Interviewer: How does a nanobody hold a surface that mixes aromatic and aliphatic side chains with charges and exposed loop backbone? That is the problem at this site on a putative bacterial N-acetyltransferase.

The target sequence: MRIIHTDGKDKRFENLCCELDKYLNNIIGEEKQQDQYNRYNTLEDIHDVILITDKSDVLACGGFKRYDEFTAEVKRVYVKENARRHGLGKTVMDEIEKVALKKGYKNLILETGRALKGAQKMYRKLGFEVINNFGQYIGNDESICMKKII

The starting nanobody: QVKLEESGGGSVQTGGSLRLTCAASGRTSSIYVMGWFRQAPGKEREFVSGIEWRNGGAGYADSVKGRFTISRDNAKNTVDLQMNSLKPEDTAIYYCAASRRPYGSIKPEDWDYWGQGTQVTVSS

The two are predicted to dock like this:
């Protein structure tokens, strides 16, 4: 198993993001998939991407982009269904934290869906706390925003 | 330390448009988020829209999405609220607000500075 640091132009990352979108559509419904269309067009804005691979298989991903001078926003965290139960979500987030800290960030923020209870539980276990919504999520009751001081 | 002054309120008929402007003065470098709240007679002050001062990220209450647009002009230290397709339910006093916190809130008590309000009246 290997941890790879790459960027948003990586085709492996793009392919996993397509899988994530299918997964979210099955949980949240097609209407919210359509609302996320514009975010999909900004994968190239995610300059720091972590992939977890096993030989040629890409099992998990996550990335971050700059929110402000001291805060990075975590984006597109996904673990393939058949690779779950091996702590890969924690592994991705730990590596994101290491890279973000090395780049001078003091905080990580993220948004997750209110319906995504598993993700919320994982982030709480990793030390994230609920905050008021930021950016485009301001005023959106279907979004839960969280922050970790690193 | 920060003063907020609203303008652009008035009366319009249903379906009409108004543009509100909020001018910020004083120590505006401390502002992270600006926004608009409104208060109809007999109701509590409610969030309408907010915009992040540096990043331009903007959010809206569900009741105004698609009809209202918030924008900022950092050179003029202003925030505008373009209100289109106005309904009688939009009748309220509209307040500009600013926060020294980096993230927006729908709770009025989380905002540090307030304007005096401007009346918007939408007639049938």
């Amino acid at each position: 198993m290997r941890i790879i640091h790459t960027d948003g132009k990586d085709k492996r990352f793009e392919n996993l993001c397509c899988e994530l979108d299918k997964y979210l559509n099955n949980i949240i419904g097609e209407e919210k998939q359509q609302d996320q269309y514009n975010r999909y067009n900004t994968l190239e804005d995610i300059h720091d991407v972590i992939l977890i691979t096993d030989k040629s298989d890409v099992l998990a991903c996550g990335g971050f982009k700059r929110y402000d001078e001291f805060t990075a926003e975590v984006k597109r965290v996904y673990v393939k269904e058949n690779a779950r139960r091996h702590g890969l979500g924690k592994t991705v987030m730990d590596e994101i934290e290491k890279v973000a800290l090395k780049k001078g960030y003091k905080n990580l923020i993220l948004e997750t869906g209110r319906a995504l209870k598993g993700a919320q539980k994982m982030y709480r276990k990793l030390g994230f706390e609920v905050i008021n919504n930021f950016g485009q999520y301001i005023g959106n009751d279907e979004s839960i925003c969280m922050k970790k001081i690193i | 330390q920060v003063k907020l002054e609203e303008s652009g309120g008035g009366s319009v008929q249903t379906g009409g448009s108004l543009r509100l402007t909020c001018a910020a003065s004083g120590r505006t470098s401390s502002i992270y988020v600006m926004g608009w709240f409104r208060q109809a007679p007999g109701k509590e002050r409610e969030f309408v829209s907010g915009i992040e001062w540096r990043n331009g990220g903007a959010g809206y209450a569900d009741s105004v999405k698609g009809r209202f647009t918030i924008s900022r002009d950092n050179a003029k230290n202003t925030v505008d609220l373009q209100m289109n397709s106005l309904k009688p339910e939009d009748t309220a006093i509209y307040y500009c607000a600013a926060s020294r916190r980096p993230y927006g809130s729908i709770k009025p008590e989380d905002w540090d500075y307030w304007g005096q309000g401007t009346q918007v009246t939408v007639s049938s």

Designer: Nonpolar groups need covering, and buried polar groups need partners. Every structure and binding outcome here is computed, not measured. Numbering runs sequentially along each chain rather than following an antibody scheme. Each candidate is built on and compared with the reference, the best design so far.

Interviewer: Take G57D/Y103S. Binder G57 in CDR2 grazes target G135, and Y103 in CDR3 packs against target Y67, I131, N132 and F134. Does binding increase, decrease or stay unchanged?

Designer: Predicted binding decreases sharply, and no reliable pose emerges. Losing the ring probably uncovers that nonpolar patch, though the aspartate may contribute.

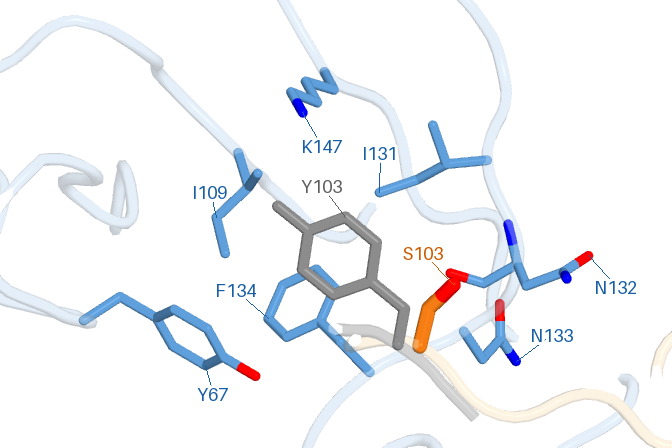
Y103S near target Y67, I131 and F134, with the old side chain gray, the new one orange and target residues blue. In every panel, a dashed line is a polar contact in that particular model; the text goes by what most predictions agree on, which may be fewer bonds.

Interviewer: In A58T/I106V, binder A58 in CDR2 brushes target G135 and Q136, and I106 in CDR3 brushes target G139. Is the target held more firmly?

Designer: Less firmly, by prediction, with no dependable pose. Such light contacts don't explain the loss.

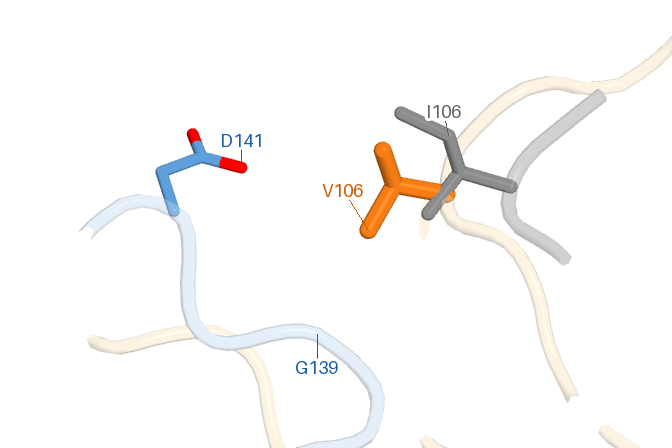
I106V near target G139 and D141.

Interviewer: W53L/P108E changes binder residues in CDR2 and CDR3 that lack steady target contact. Does it leave binding intact?

Designer: No, it impairs modelled binding, and the pose becomes uncertain. Contacts offer no explanation; either residue might support loop shape.

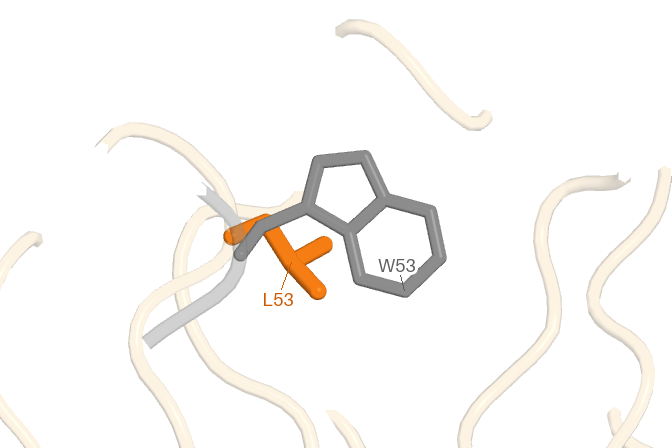
W53L, with no target residue close enough to draw.

Interviewer: Binder E52 in CDR2 hydrogen-bonds to target Y67 and the G135 backbone, and packs against Y67 and I138. Would E52S tighten or loosen the grip?

Designer: Loosen it greatly, the prediction says, leaving no credible pose. Serine is polar but probably too short to bridge those partners.

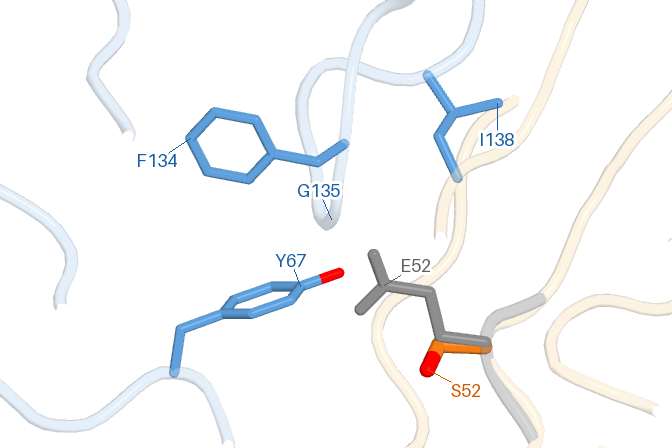
E52S overlaid on the reference pose, near target Y67, G135 and I138.

Interviewer: Does E52I, replacing that same bridging glutamate, reduce the hold?

Designer: Yes, the predicted hold falls steeply, with no settled pose. Isoleucine offers packing but no side-chain hydrogen bonds, so this position seems to need both reach and polarity.

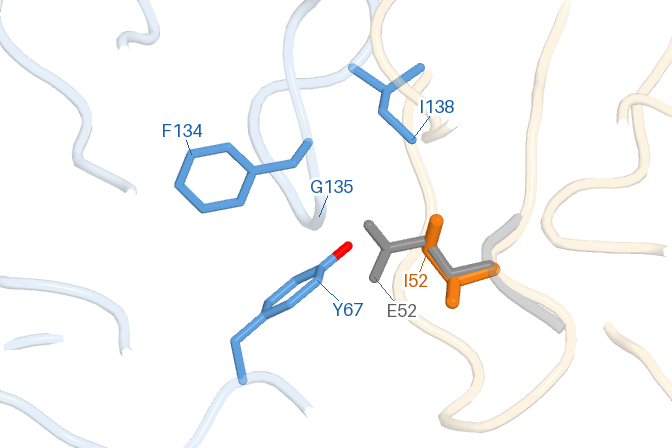
E52I overlaid on the reference pose, near target Y67, G135 and I138.

Interviewer: Y103I replaces the binder ring lying against target Y67, I131, N132 and F134. How would you classify its effect?

Designer: Computed binding decreases, and the pose is unresolved. Hydrophobicity alone seems insufficient; a branched chain probably cannot cover what a flat ring does.

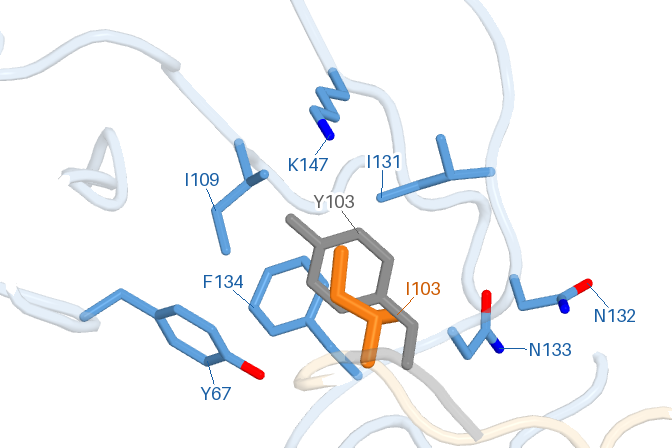
Y103I near target Y67, I131 and F134.

Interviewer: With N55H/S105W, binder N55 in CDR2 skims target Y67, and S105 in CDR3 skims target N132. Is binding firmer than the reference's?

Designer: It is predicted to be far weaker, without a trustworthy pose. Either larger side chain could crowd the interface.

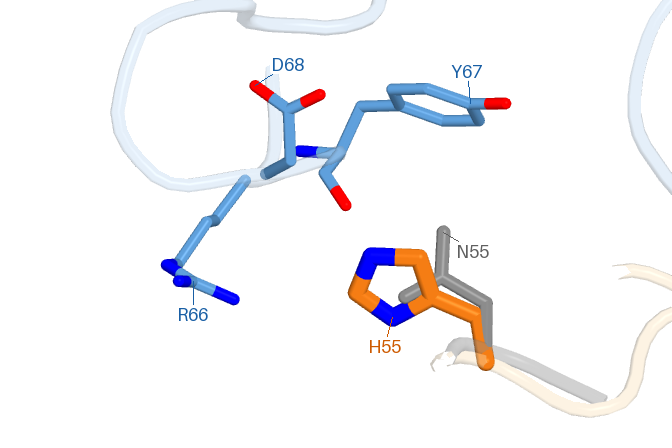
N55H overlaid on the reference pose, near target R66, Y67 and D68.

Interviewer: Consider R54K/A58F. Binder R54 in CDR2 forms a salt bridge with target D68, while A58 brushes G135 and Q136. Does binding survive?

Designer: Yes, essentially untouched in the prediction, so the reference stays. K54 has no steady contact, F58 additionally grazes target I138, and binder S105 now packs against N132. The salt bridge may be dispensable, or the gains may offset its loss.

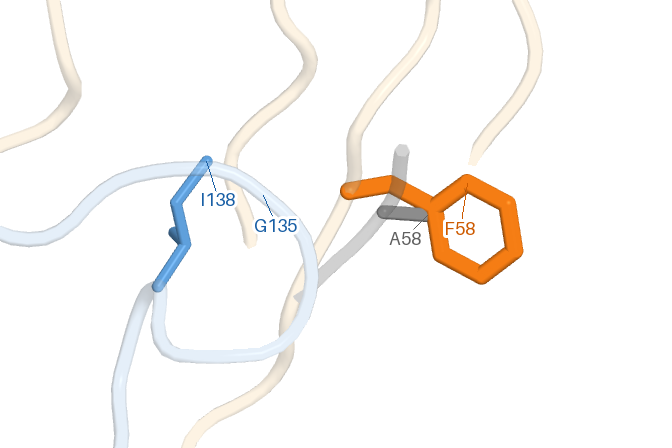
A58F near target G135 and I138.

Interviewer: In A58T/G59W, both binder residues lightly touch target G135 and Q136, and G59, also in CDR2, reaches I138. Tighter or looser?

Designer: Much looser, as modelled, with no convincing pose. Tryptophan may not fit where glycine sits, though A58T also appears in an earlier weakened candidate.

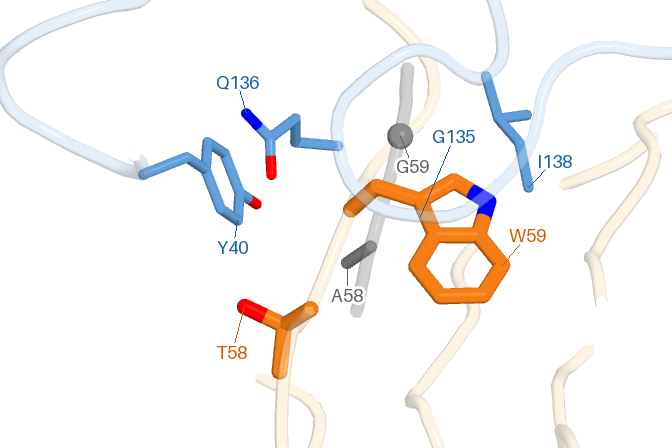
G59W and A58T near target Y40, G135, Q136 and I138.

Interviewer: Y103F/I106T changes the binder tyrosine on target Y67, I131, N132 and F134, and the isoleucine brushing G139. Does the hold suffer?

Designer: No, the predicted hold becomes firmer, and this is the new reference. F103 keeps those contacts and adds target I109 and K147; T106 still brushes G139. Dropping the hydroxyl may settle the ring into nonpolar surroundings, but the two substitutions aren't separated.

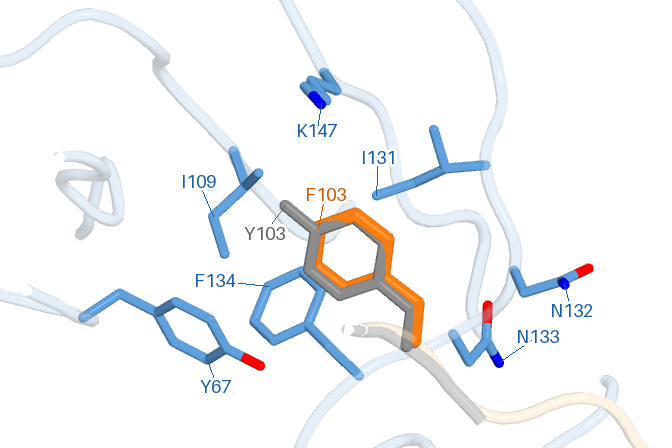
Y103F near target Y67, I109, I131, F134 and K147.

Interviewer: Binder G104 in CDR3 makes a backbone-to-backbone hydrogen bond with target N133. Does G104T raise binding, lower it or neither?

Designer: It raises predicted binding and carries forward. T104 loses that bond and only grazes N132 and N133, while binder F103 gains a backbone hydrogen bond to N132 and leaves K147. Threonine may restrict the loop to a favorable shape.

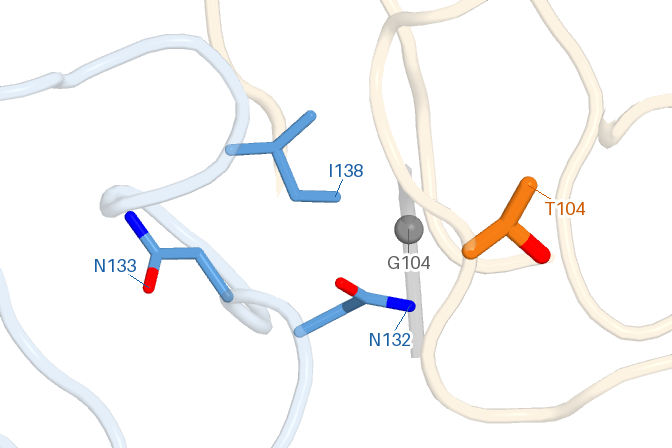
G104T near target N132, N133 and I138.

Interviewer: In V33I/A58H, binder V33 in CDR1 has no steady contact, and A58 brushes target G135 and Q136. Is the target bound more firmly?

Designer: Yes, by prediction, and the reference now includes both. I33 just reaches target I138, and H58 keeps alanine's light contacts. Binder E52 firms up its packing against I138, while framework F47 stops packing on G139 and F103 on N132. A snugger fit around I138 may help, but neither substitution can take sole credit.

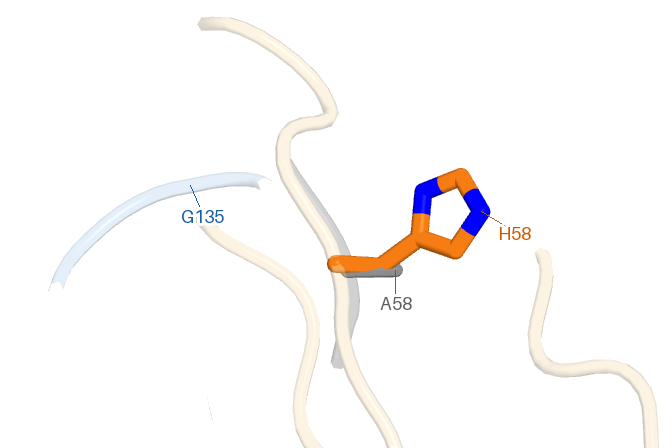
A58H near target G135.

Interviewer: For N55F/G59R, binder N55 skims target Y67, and G59 skims G135, Q136 and I138. Is binding preserved?

Designer: No, modelled binding is badly impaired, and no reliable pose remains. Both positions gain bulk, so crowding is plausible at either.

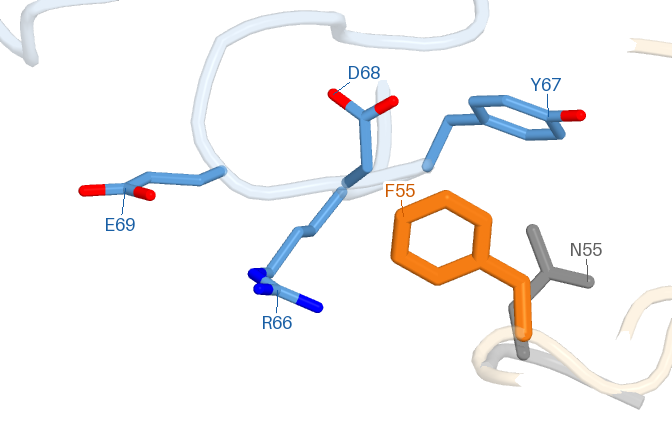
N55F overlaid on the reference pose, near target R66, Y67, D68 and E69.

Interviewer: E52F/F103E replaces the binder glutamate bridging target Y67 and G135, and the ring against Y67, I109, I131 and F134. Which way does the grip go?

Designer: It is expected to loosen greatly, with the pose undetermined. Both changes look mismatched: a ring cannot supply glutamate's hydrogen bonds, and a charge is costly on a nonpolar patch.

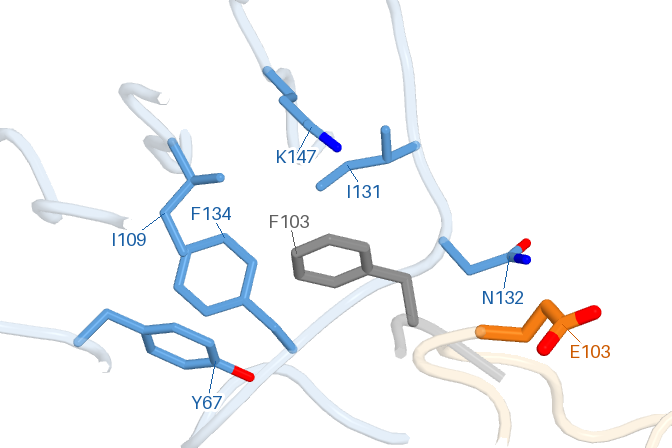
F103E overlaid on the reference pose, near target Y67, I109, I131 and F134.

Interviewer: In the reference, binder Y32 in CDR1 hydrogen-bonds to target Y67, which F103 also packs against. Does Y32Q/F103M weaken the hold?

Designer: Yes, severely in the prediction, with no clear pose. Glutamine may miss that bond, and flexible methionine may cover the patch poorly.

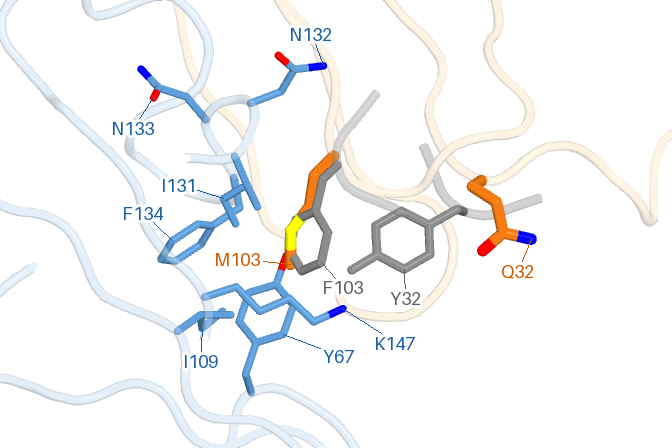
F103M and Y32Q near target Y67, I109, I131 and F134.

Interviewer: G59V/F103L alters the binder glycine skimming target G135, Q136 and I138, and the ring on the Y67 patch. Increased, decreased or unchanged?

Designer: Computed binding is greatly decreased, without a dependable pose. Leucine lacks the flat aromatic face, and valine may crowd the target loop; either could be responsible.

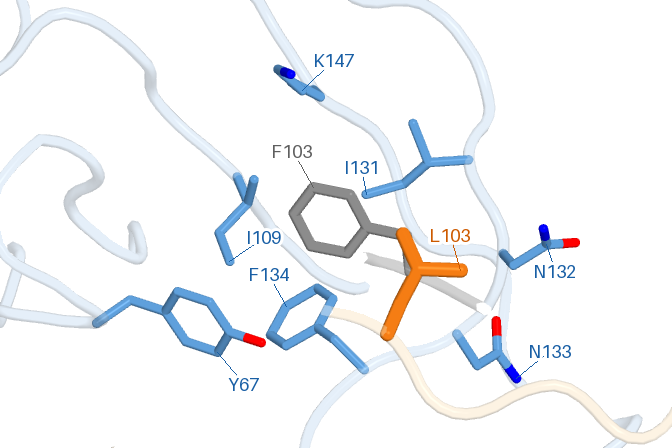
F103L overlaid on the reference pose, near target Y67, I109, I131 and F134.

Interviewer: E52S/N55I changes the binder's bridge between target Y67 and G135, and the asparagine skimming Y67. Does it bind more firmly than the reference?

Designer: Far less firmly, as predicted, and the pose is uncertain. E52S is already damaging alone, so this says little about isoleucine.

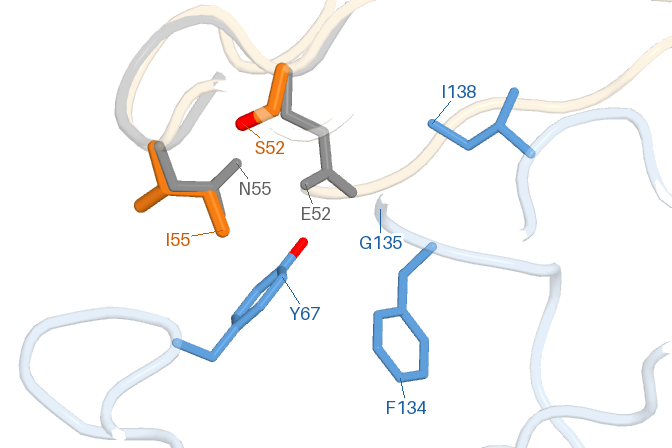
E52S and N55I overlaid on the reference pose, near target Y67, G135 and I138.

Interviewer: In Y32S/G50D, binder Y32 hydrogen-bonds to target Y67, and G50 in CDR2 grazes target I138. Does binding stay intact?

Designer: No, predicted binding drops heavily, with no credible pose. Serine probably cannot reach Y67, and aspartate may put a charge beside nonpolar I138.

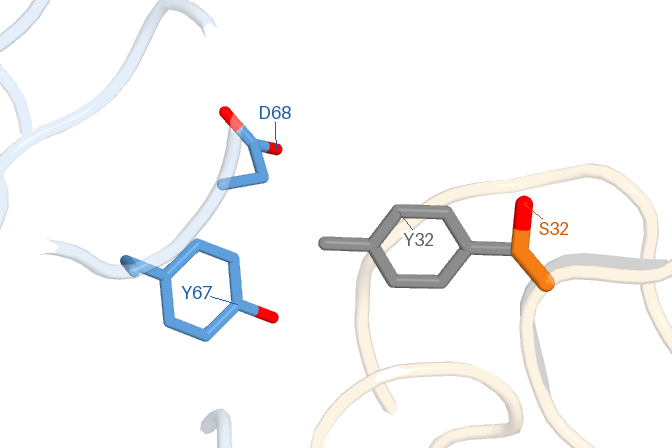
Y32S overlaid on the reference pose, near target Y67 and D68.

Interviewer: Which design comes out best overall?

Designer: The one carrying V33I/A58H/Y103F/G104T/I106T. It is predicted to bind far better than the start, with moderate confidence in its interface.

Its sequence: QVKLEESGGGSVQTGGSLRLTCAASGRTSSIYIMGWFRQAPGKEREFVSGIEWRNGGHGYADSVKGRFTISRDNAKNTVDLQMNSLKPEDTAIYYCAASRRPFTSTKPEDWDYWGQGTQVTVSS

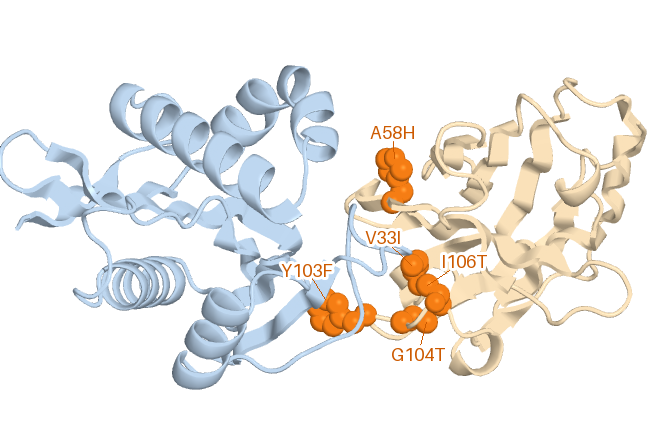
The final complex, with the target pale blue, the binder pale orange and side chains differing from the start as orange spheres.

Interviewer: What does this target want from a binder?

Designer: The predictions favor a grip centered on target Y67 and I138. Binder position 103 wants an aromatic ring against Y67, I109, I131 and F134, with phenylalanine in the best design. Position 52 wants glutamate, long and polar enough to link Y67 with the G135 backbone. Binder Y32 adds a hydrogen bond to Y67, while framework F47 packs against I138 and framework Y60 bonds backbone to backbone with it. Threonine is favored over glycine at 104.

The predictions argue against shortening E52, making it nonpolar, or putting a nonaromatic residue at 103. More tentatively, since these positions change only in pairs, they favor keeping Y32 and avoiding added bulk at binder G50, N55, G57 and G59.